The target is a DUF1318 domain-containing protein from Sphingomonadales: MASLFRKSVAAFGIAGAMLALGAGSAAFAQNRDPAYAAARAAGQVGEQTDGYLGVVGNASPDVRAMVKDLNNKRRAVYTEKAAGKSTIEEYAFATACRLILETRPGEKYQAPDGSWKTRDGGAPVRDPRCP

The starting design is a minibinder of 72 residues: SKTLPELIFEHFARKGGKDLTYKEWKKLPPERQELEGIYLSVEADEEGVDVEINALADLSEEELERIWEQAQ

Co-folded model of the target and the binder:
Amino acid sequence: MASLFRKSVAAFGIAGAMLALGAGSAAFAQNRDPAYAAARAAGQVGEQTDGYLGVVGNASPDVRAMVKDLNNKRRAVYTEKAAGKSTIEEYAFATACRLILETRPGEKYQAPDGSWKTRDGGAPVRDPRCP
Amino acid sequence: SKTLPELIFEHFARKGGKDLTYKEWKKLPPERQELEGIYLSVEADEEGVDVEINALADLSEEELERIWEQAQ
Repeated sequence: MASLFRKSVAAFGIAGAMLALGAGSAAFAQNRDPAYAAARAAGQVGEQTDGYLGVVGNASPDVRAMVKDLNNKRRAVYTEKAAGKSTIEEYAFATACRLILETRPGEKYQAPDGSWKTRDGGAPVRDPRCP
Repeated sequence: SKTLPELIFEHFARKGGKDLTYKEWKKLPPERQELEGIYLSVEADEEGVDVEINALADLSEEELERIWEQAQ
């Protein structure tokens, strides 16, 4: 189980379209749409500190629409998983702490000061409240 | 000997790469304690175990046993 995020299989295609069926935060890492994977690899989208995706710099309308759609899906998962545990915002924040650790070298993530950083081989700069 | 809340907490803490004991967690400032518990609930969700870590002390023995069995 520890390897769940380490096995991030970005190549899941249309046959993996069941990713929205209440899967936990792991679905965000394992069921990457090819367009989403490409946008991450190109540094066009990245992980925000609040648990949602952000657009990095100028992006096409298609990338912006994709981010909006993916964030709607993330919010639905956070709503489901936070129930009885925390607020939606707290759950999303705790998830972001994990997702930022899981970003691959070359991908973008948001540092606590709001700036976009490119993940290197070292530890990312995370919010001090991250565990 | 460790209680079920201690076993469950420390199991998911280790899975998340943390060296935090249940007793140490209970001594943290309240805001920090809450965030750590939410983080470990996220870790448990990733392992397919649905548990509210912040409420371990309030769960029945039957529920704690079920959670522990699922974590194995």

The site combines a helical stretch of the target, including E90, Y91, A94, C97 and R98, with K81 and the loop residues K85, S86, R129 and P131. The binder meets this mix of nonpolar surface and mostly positive charge chiefly through its third helix. All structures and binding outcomes described here are computed predictions, not measurements. Every mutation is in the binder and is made on the best design so far.

What does E34K do to the starting design?

E34, on the third helix, sits close to the like charge of the target's E90. The mutation is favored by the calculation. K34 forms a salt bridge with E90, so the gain probably comes from turning repulsion into attraction. E34K is carried forward.

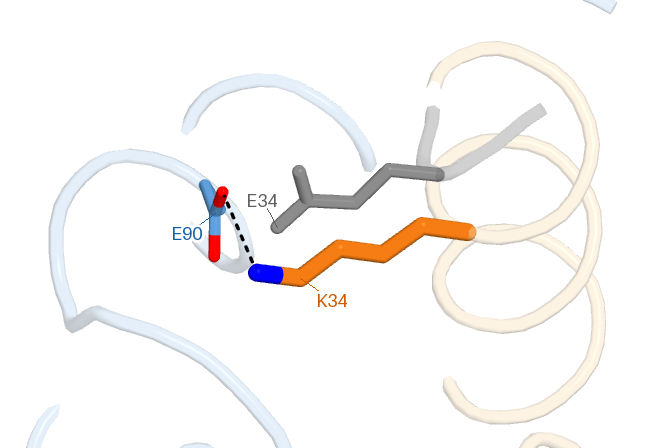
E34K beside the target's E90, with the old side chain in gray, the new one in orange and the target residue in blue. These views use one predicted model apiece and draw its polar contacts as dashes; a bond that most other predictions lack is treated as absent in the text.

How does G48I fare?

G48 lies in a binder loop and has no lasting contact with the target. The design ranks worse and is set aside. The calculation cannot place it reliably on the target. Contacts do not explain this, though the loop may need a backbone shape that glycine adopts more easily than isoleucine.

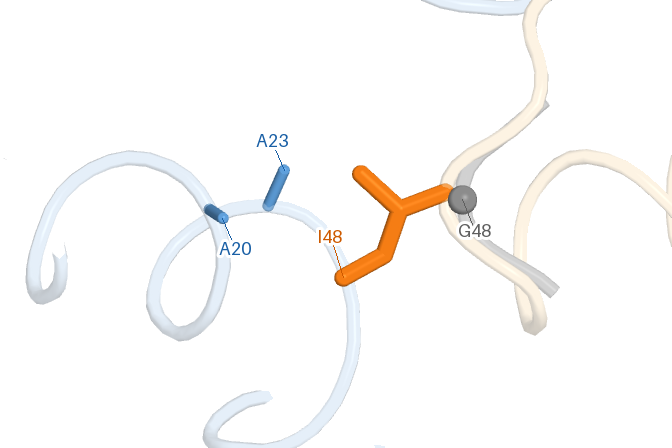
G48I with the target's A20 and A23.

What happens with R32W?

R32, on the third helix, lies against the target's R129 and hydrogen bonds to its backbone. The mutation is predicted to be very harmful. No dependable binding arrangement emerges, perhaps because a rigid, bulky ring cannot fit along the target loop as a flexible arginine does.

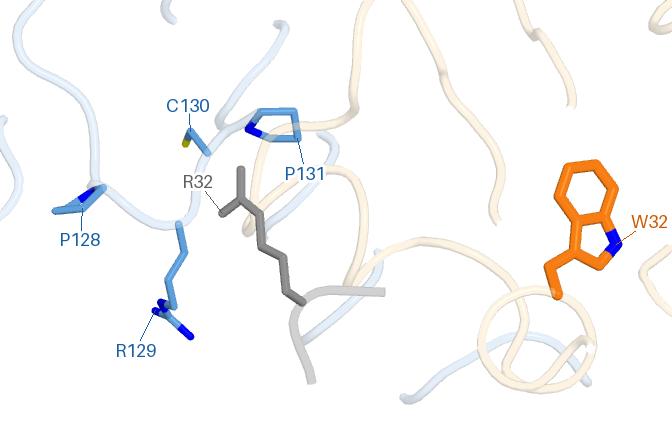
R32W laid onto the earlier design's pose, with the target's P128, R129, C130 and P131.

What comes of pairing two neighbors in S41V/V42Y?

Both sit on the third helix, where S41 grazes the target's Y91 and V42 rests against its Y91 and A94. The design ranks far worse, and its position on the target becomes uncertain. Tyrosine may be too large for the space valine fills, but the effects of the two mutations cannot be separated.

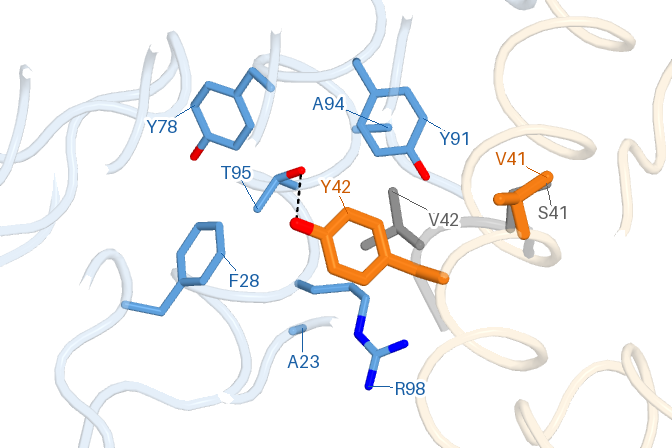
S41V/V42Y among target residues including Y91, A94, T95 and R98.

Does removing a charge with E52Q matter?

E52, in a binder loop, lies against the target's K85. The mutation is strongly disfavored by the calculation, which finds no convincing complex. Glutamine is about the size of glutamate but neutral, suggesting that negative charge near K85 counts even without a direct salt bridge.

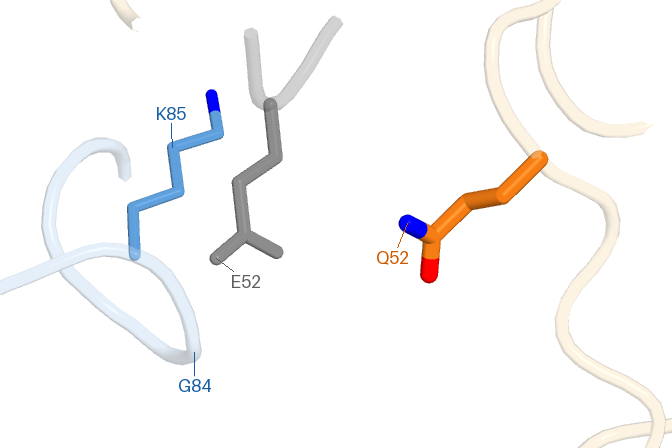
E52Q laid onto the earlier design's pose, near the target's G84 and K85.

What is the effect of V42R?

V42 makes nonpolar contact with the target's Y91 and A94. The design ranks far worse and has no reliable placement. A long, charged arginine probably suits neither the size nor the chemistry of this patch, so valine stays.

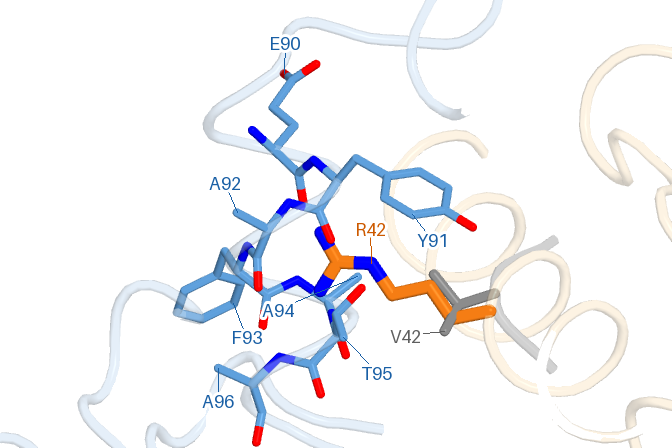
V42R laid onto the earlier design's pose, with target residues E90 through A96.

How does R32L/Y39V compare with the best design so far?

R32 contacts the target's R129, while Y39, also on the third helix, lies against the target's C97 and P131. The pair is predicted to be harmful. The binder takes up a different position, in which neither L32 nor V39 keeps a steady contact. Shortening both side chains plausibly loosens the modelled hold on this end of the site, though either could be responsible.

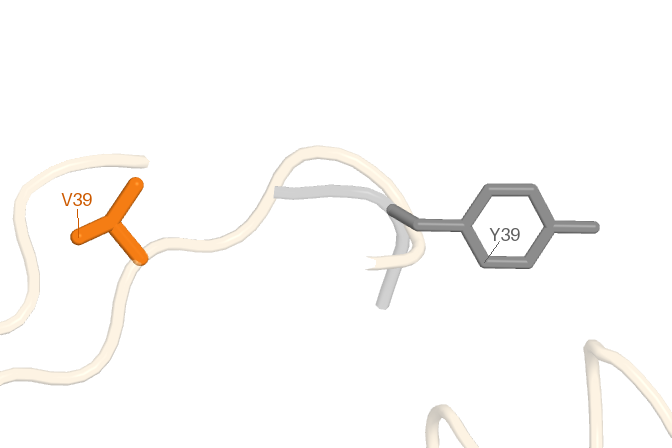
Y39V with the old binder laid onto the new pose, and no target residue close enough to be drawn.

What does K18V change?

K18 reaches from a binder loop to the target's P131. The design ranks better, and K18V joins E34K in the best design so far. V18 still touches P131, and the binder shifts on the target. A compact nonpolar side chain may suit the proline ring better than lysine does, although the shift makes the cause hard to locate.

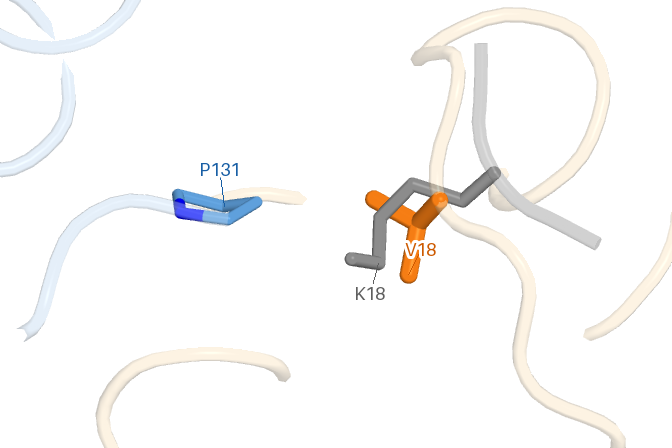
K18V beside the target's P131.

Where does S41D rank?

In the best design so far, S41 only brushes the target's K85. The design ranks far worse, with no well-defined complex. An acid near a lysine might look attractive, and the contacts do not explain the result. One possibility is that this position lies too close to the target surface to accept more than a small, neutral side chain.

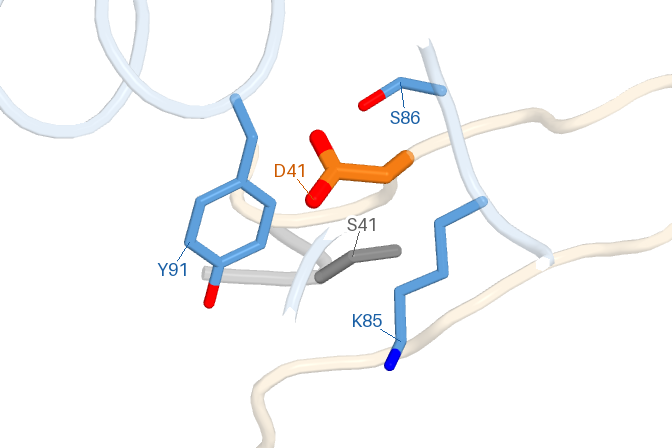
S41D laid onto the earlier design's pose, with the target's K85, S86 and Y91.

What follows from Y39V/D45L?

Y39 covers the target's C97 and P131. D45, further along the third helix, leans on the target's K81, forms a salt bridge with K85 and hydrogen bonds to Y91. The pair is predicted to be very harmful, and the binder cannot be placed with confidence. Losing both an aromatic contact and a polar anchor is a likely reason, but the share of each is unknown.

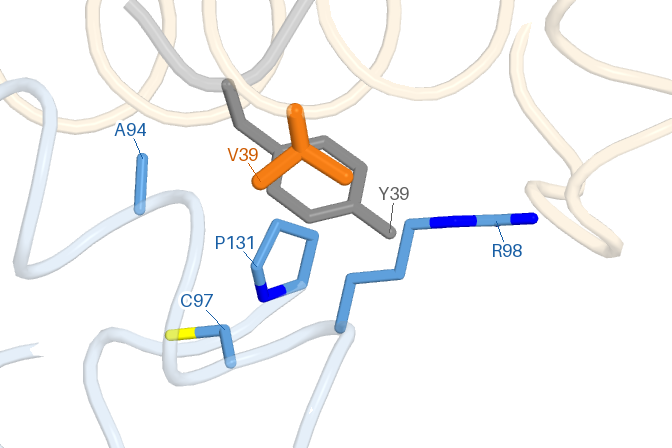
Y39V with the target's A94, C97, R98 and P131.

How does the calculation treat R32Y/I38R?

R32 rests against the target's R129, and I38, on the third helix, against its S86 and E90. The design is strongly disfavored and yields no trustworthy arrangement. Arginine could in principle pair with E90, but it may disrupt the close fit of isoleucine. The ring at position 32 is also suspect, given the result for R32W.

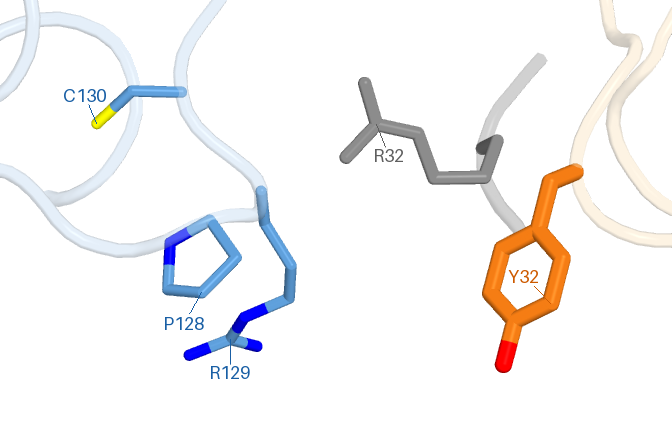
R32Y laid onto the earlier design's pose, with the target's P128, R129 and C130.

What about an acid at position 42, with V42E?

V42 here nestles against the target's Y91 and T95. The design ranks far worse, and the calculation does not settle on a complex. Burying a charge is probably costly, even with the target's R98 nearby. Together with the arginine and tyrosine designs, this suggests that the position needs a small nonpolar side chain.

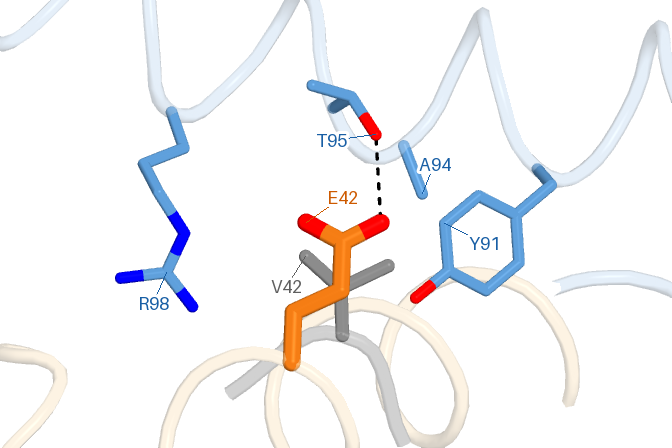
V42E with the target's Y91, A94, T95 and R98.

What does reversing a charge with E36K do?

E36, on the third helix, makes only glancing contact with the target's P131. The mutation is predicted to be helpful and is kept alongside K18V/E34K. The binder shifts, yet K36 touches P131 just as lightly, so its contacts do not account for the gain. The altered charge may act indirectly on how the helix sits.

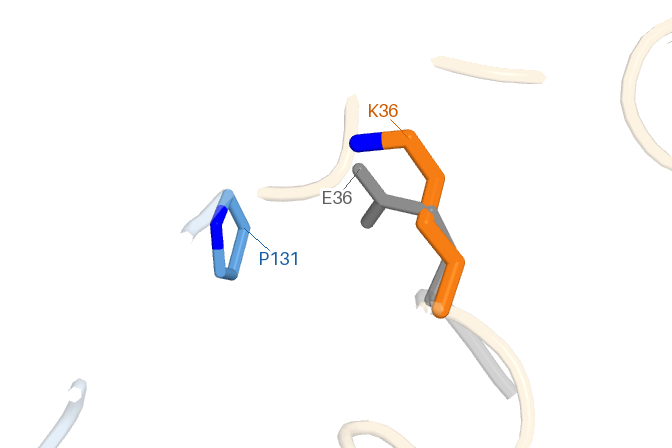
E36K near the target's P131.

And what does reversing a charge with E43R do?

E43, on the third helix, forms a salt bridge with the target's R98. The mutation is predicted to be harmless: the design ranks about the same, and the best design so far keeps E43. R43 has no lasting contact with the target, which suggests that the lost salt bridge contributes little, as is common for charge pairs exposed to water.

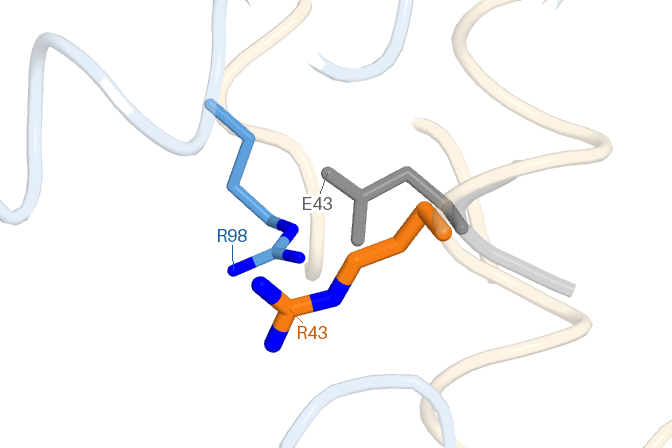
E43R beside the target's R98.

How do the two methionines of Y39M/E46M fare?

Y39 touches the target's A94, C97 and P131, and E46, on the same helix, lies against the target's R98. The design ranks worse. M39 keeps A94 and P131 but loses C97, M46 still meets R98, and the binder's V42 gains contact with the target's T95. Methionine may cover the patch less well than a flat ring, or the missing negative charge near R98 may be the cost.

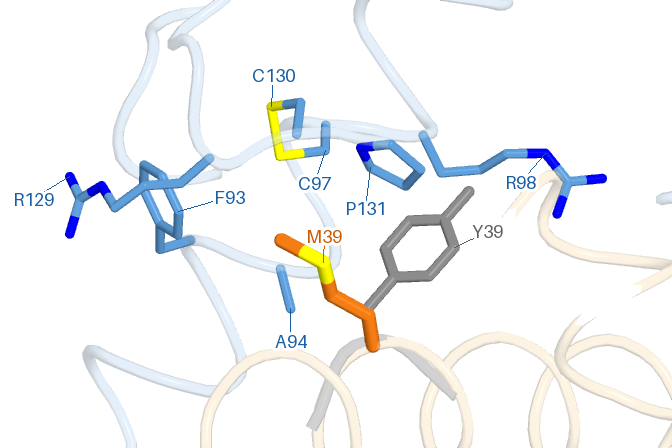
Y39M among target residues including A94, C97, R98 and P131.

What results from trimming side chains with K27G/I38A?

K27, on the second helix, makes no steady contact with the target, whereas I38 fits against the target's S86, E90 and Y91. The pair is strongly disfavored by the calculation, leaving the binder's position unresolved. Alanine probably leaves a gap at the interface, but glycine could also destabilize the second helix.

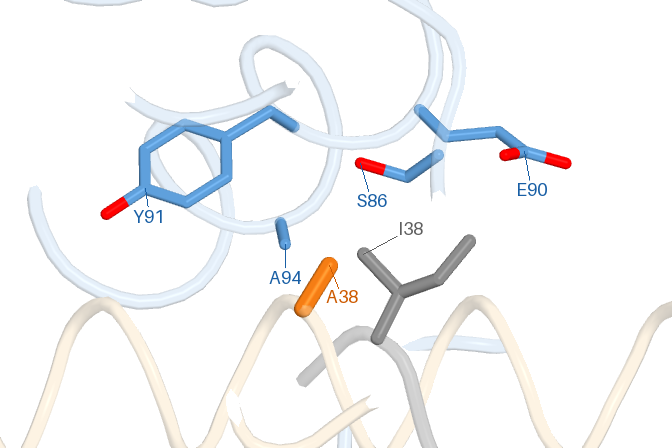
I38A with the target's S86, E90, Y91 and A94.

How does E43V/E52D turn out?

E43 forms its salt bridge with the target's R98, and E52 lies against the target's K85. The design ranks better, and both mutations are kept. V43 now rests against R98, while D52 stays on K85 and, unlike glutamine, preserves the negative charge.

Elsewhere, the binder's Y39 gains a hydrogen bond to the target's R98. The binder's D45 gains a salt bridge with the target's K81 and loses its hydrogen bond to Y91, and the binder's E46 comes near the like charge of the target's E102. The rearrangement seems beneficial on balance, but neither mutation can be credited alone.

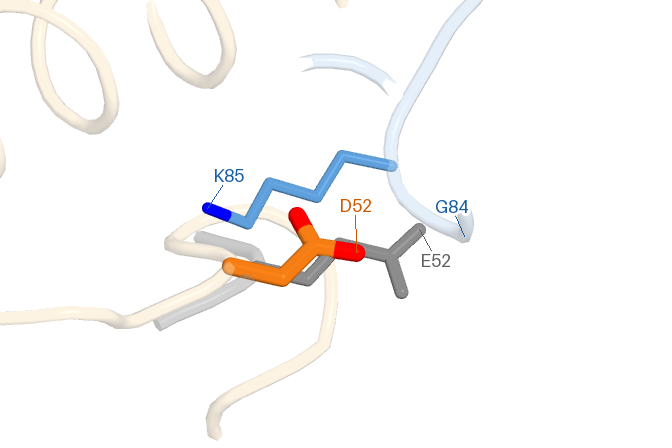
E52D with the target's G84 and K85.

Which design ranks best overall?

It is K18V/E34K/E36K/E43V/E52D, which ranks far better than the start and has a confidently predicted interface.

Its sequence is: SKTLPELIFEHFARKGGVDLTYKEWKKLPPERQKLKGIYLSVVADEEGVDVDINALADLSEEELERIWEQAQ

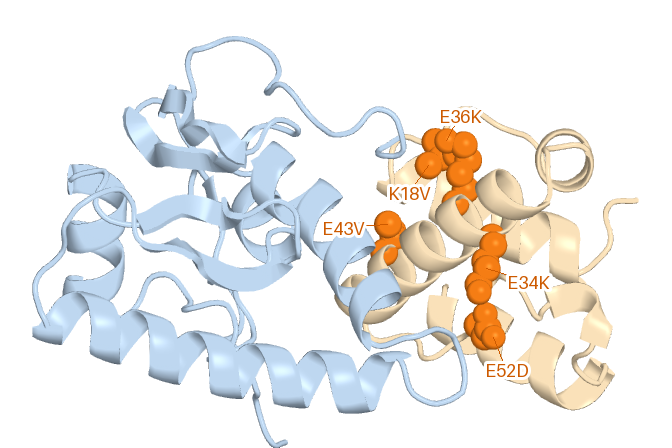
The whole final complex, with the target in pale blue, the binder in pale orange and the side chains that differ from the start as orange spheres.

What does this target want from a binder?

The predictions favor a helix with a closely fitted nonpolar center. On the binder, that means a branched side chain like I38 against the target's S86, E90 and Y91, an aromatic Y39 against its C97, R98 and P131, and a small V42 against its Y91, A94 and T95. The evidence is most direct at position 42, since 38 and 39 change only alongside other mutations. At the edges, the binder's V18 meets the target's P131, its L35 meets R129 and its V43 meets R98.

Around this center, the predictions favor complementary charge: binder K34 opposite the target's E90, and acids at binder positions 45, 50 and 52 facing the target's K81 and K85. The binder's E46 pairs with the target's R98, while a salt bridge from position 43 appears dispensable. Lysine is also preferred to glutamate at 36, for no clear structural reason.

The predictions disfavor long or charged side chains at 42, bulky rings in place of R32, loss of the charge at 52, and designs that shrink I38 or Y39. They also favor leaving S41 and G48 as they are, even though these binder residues make little or no contact with the target.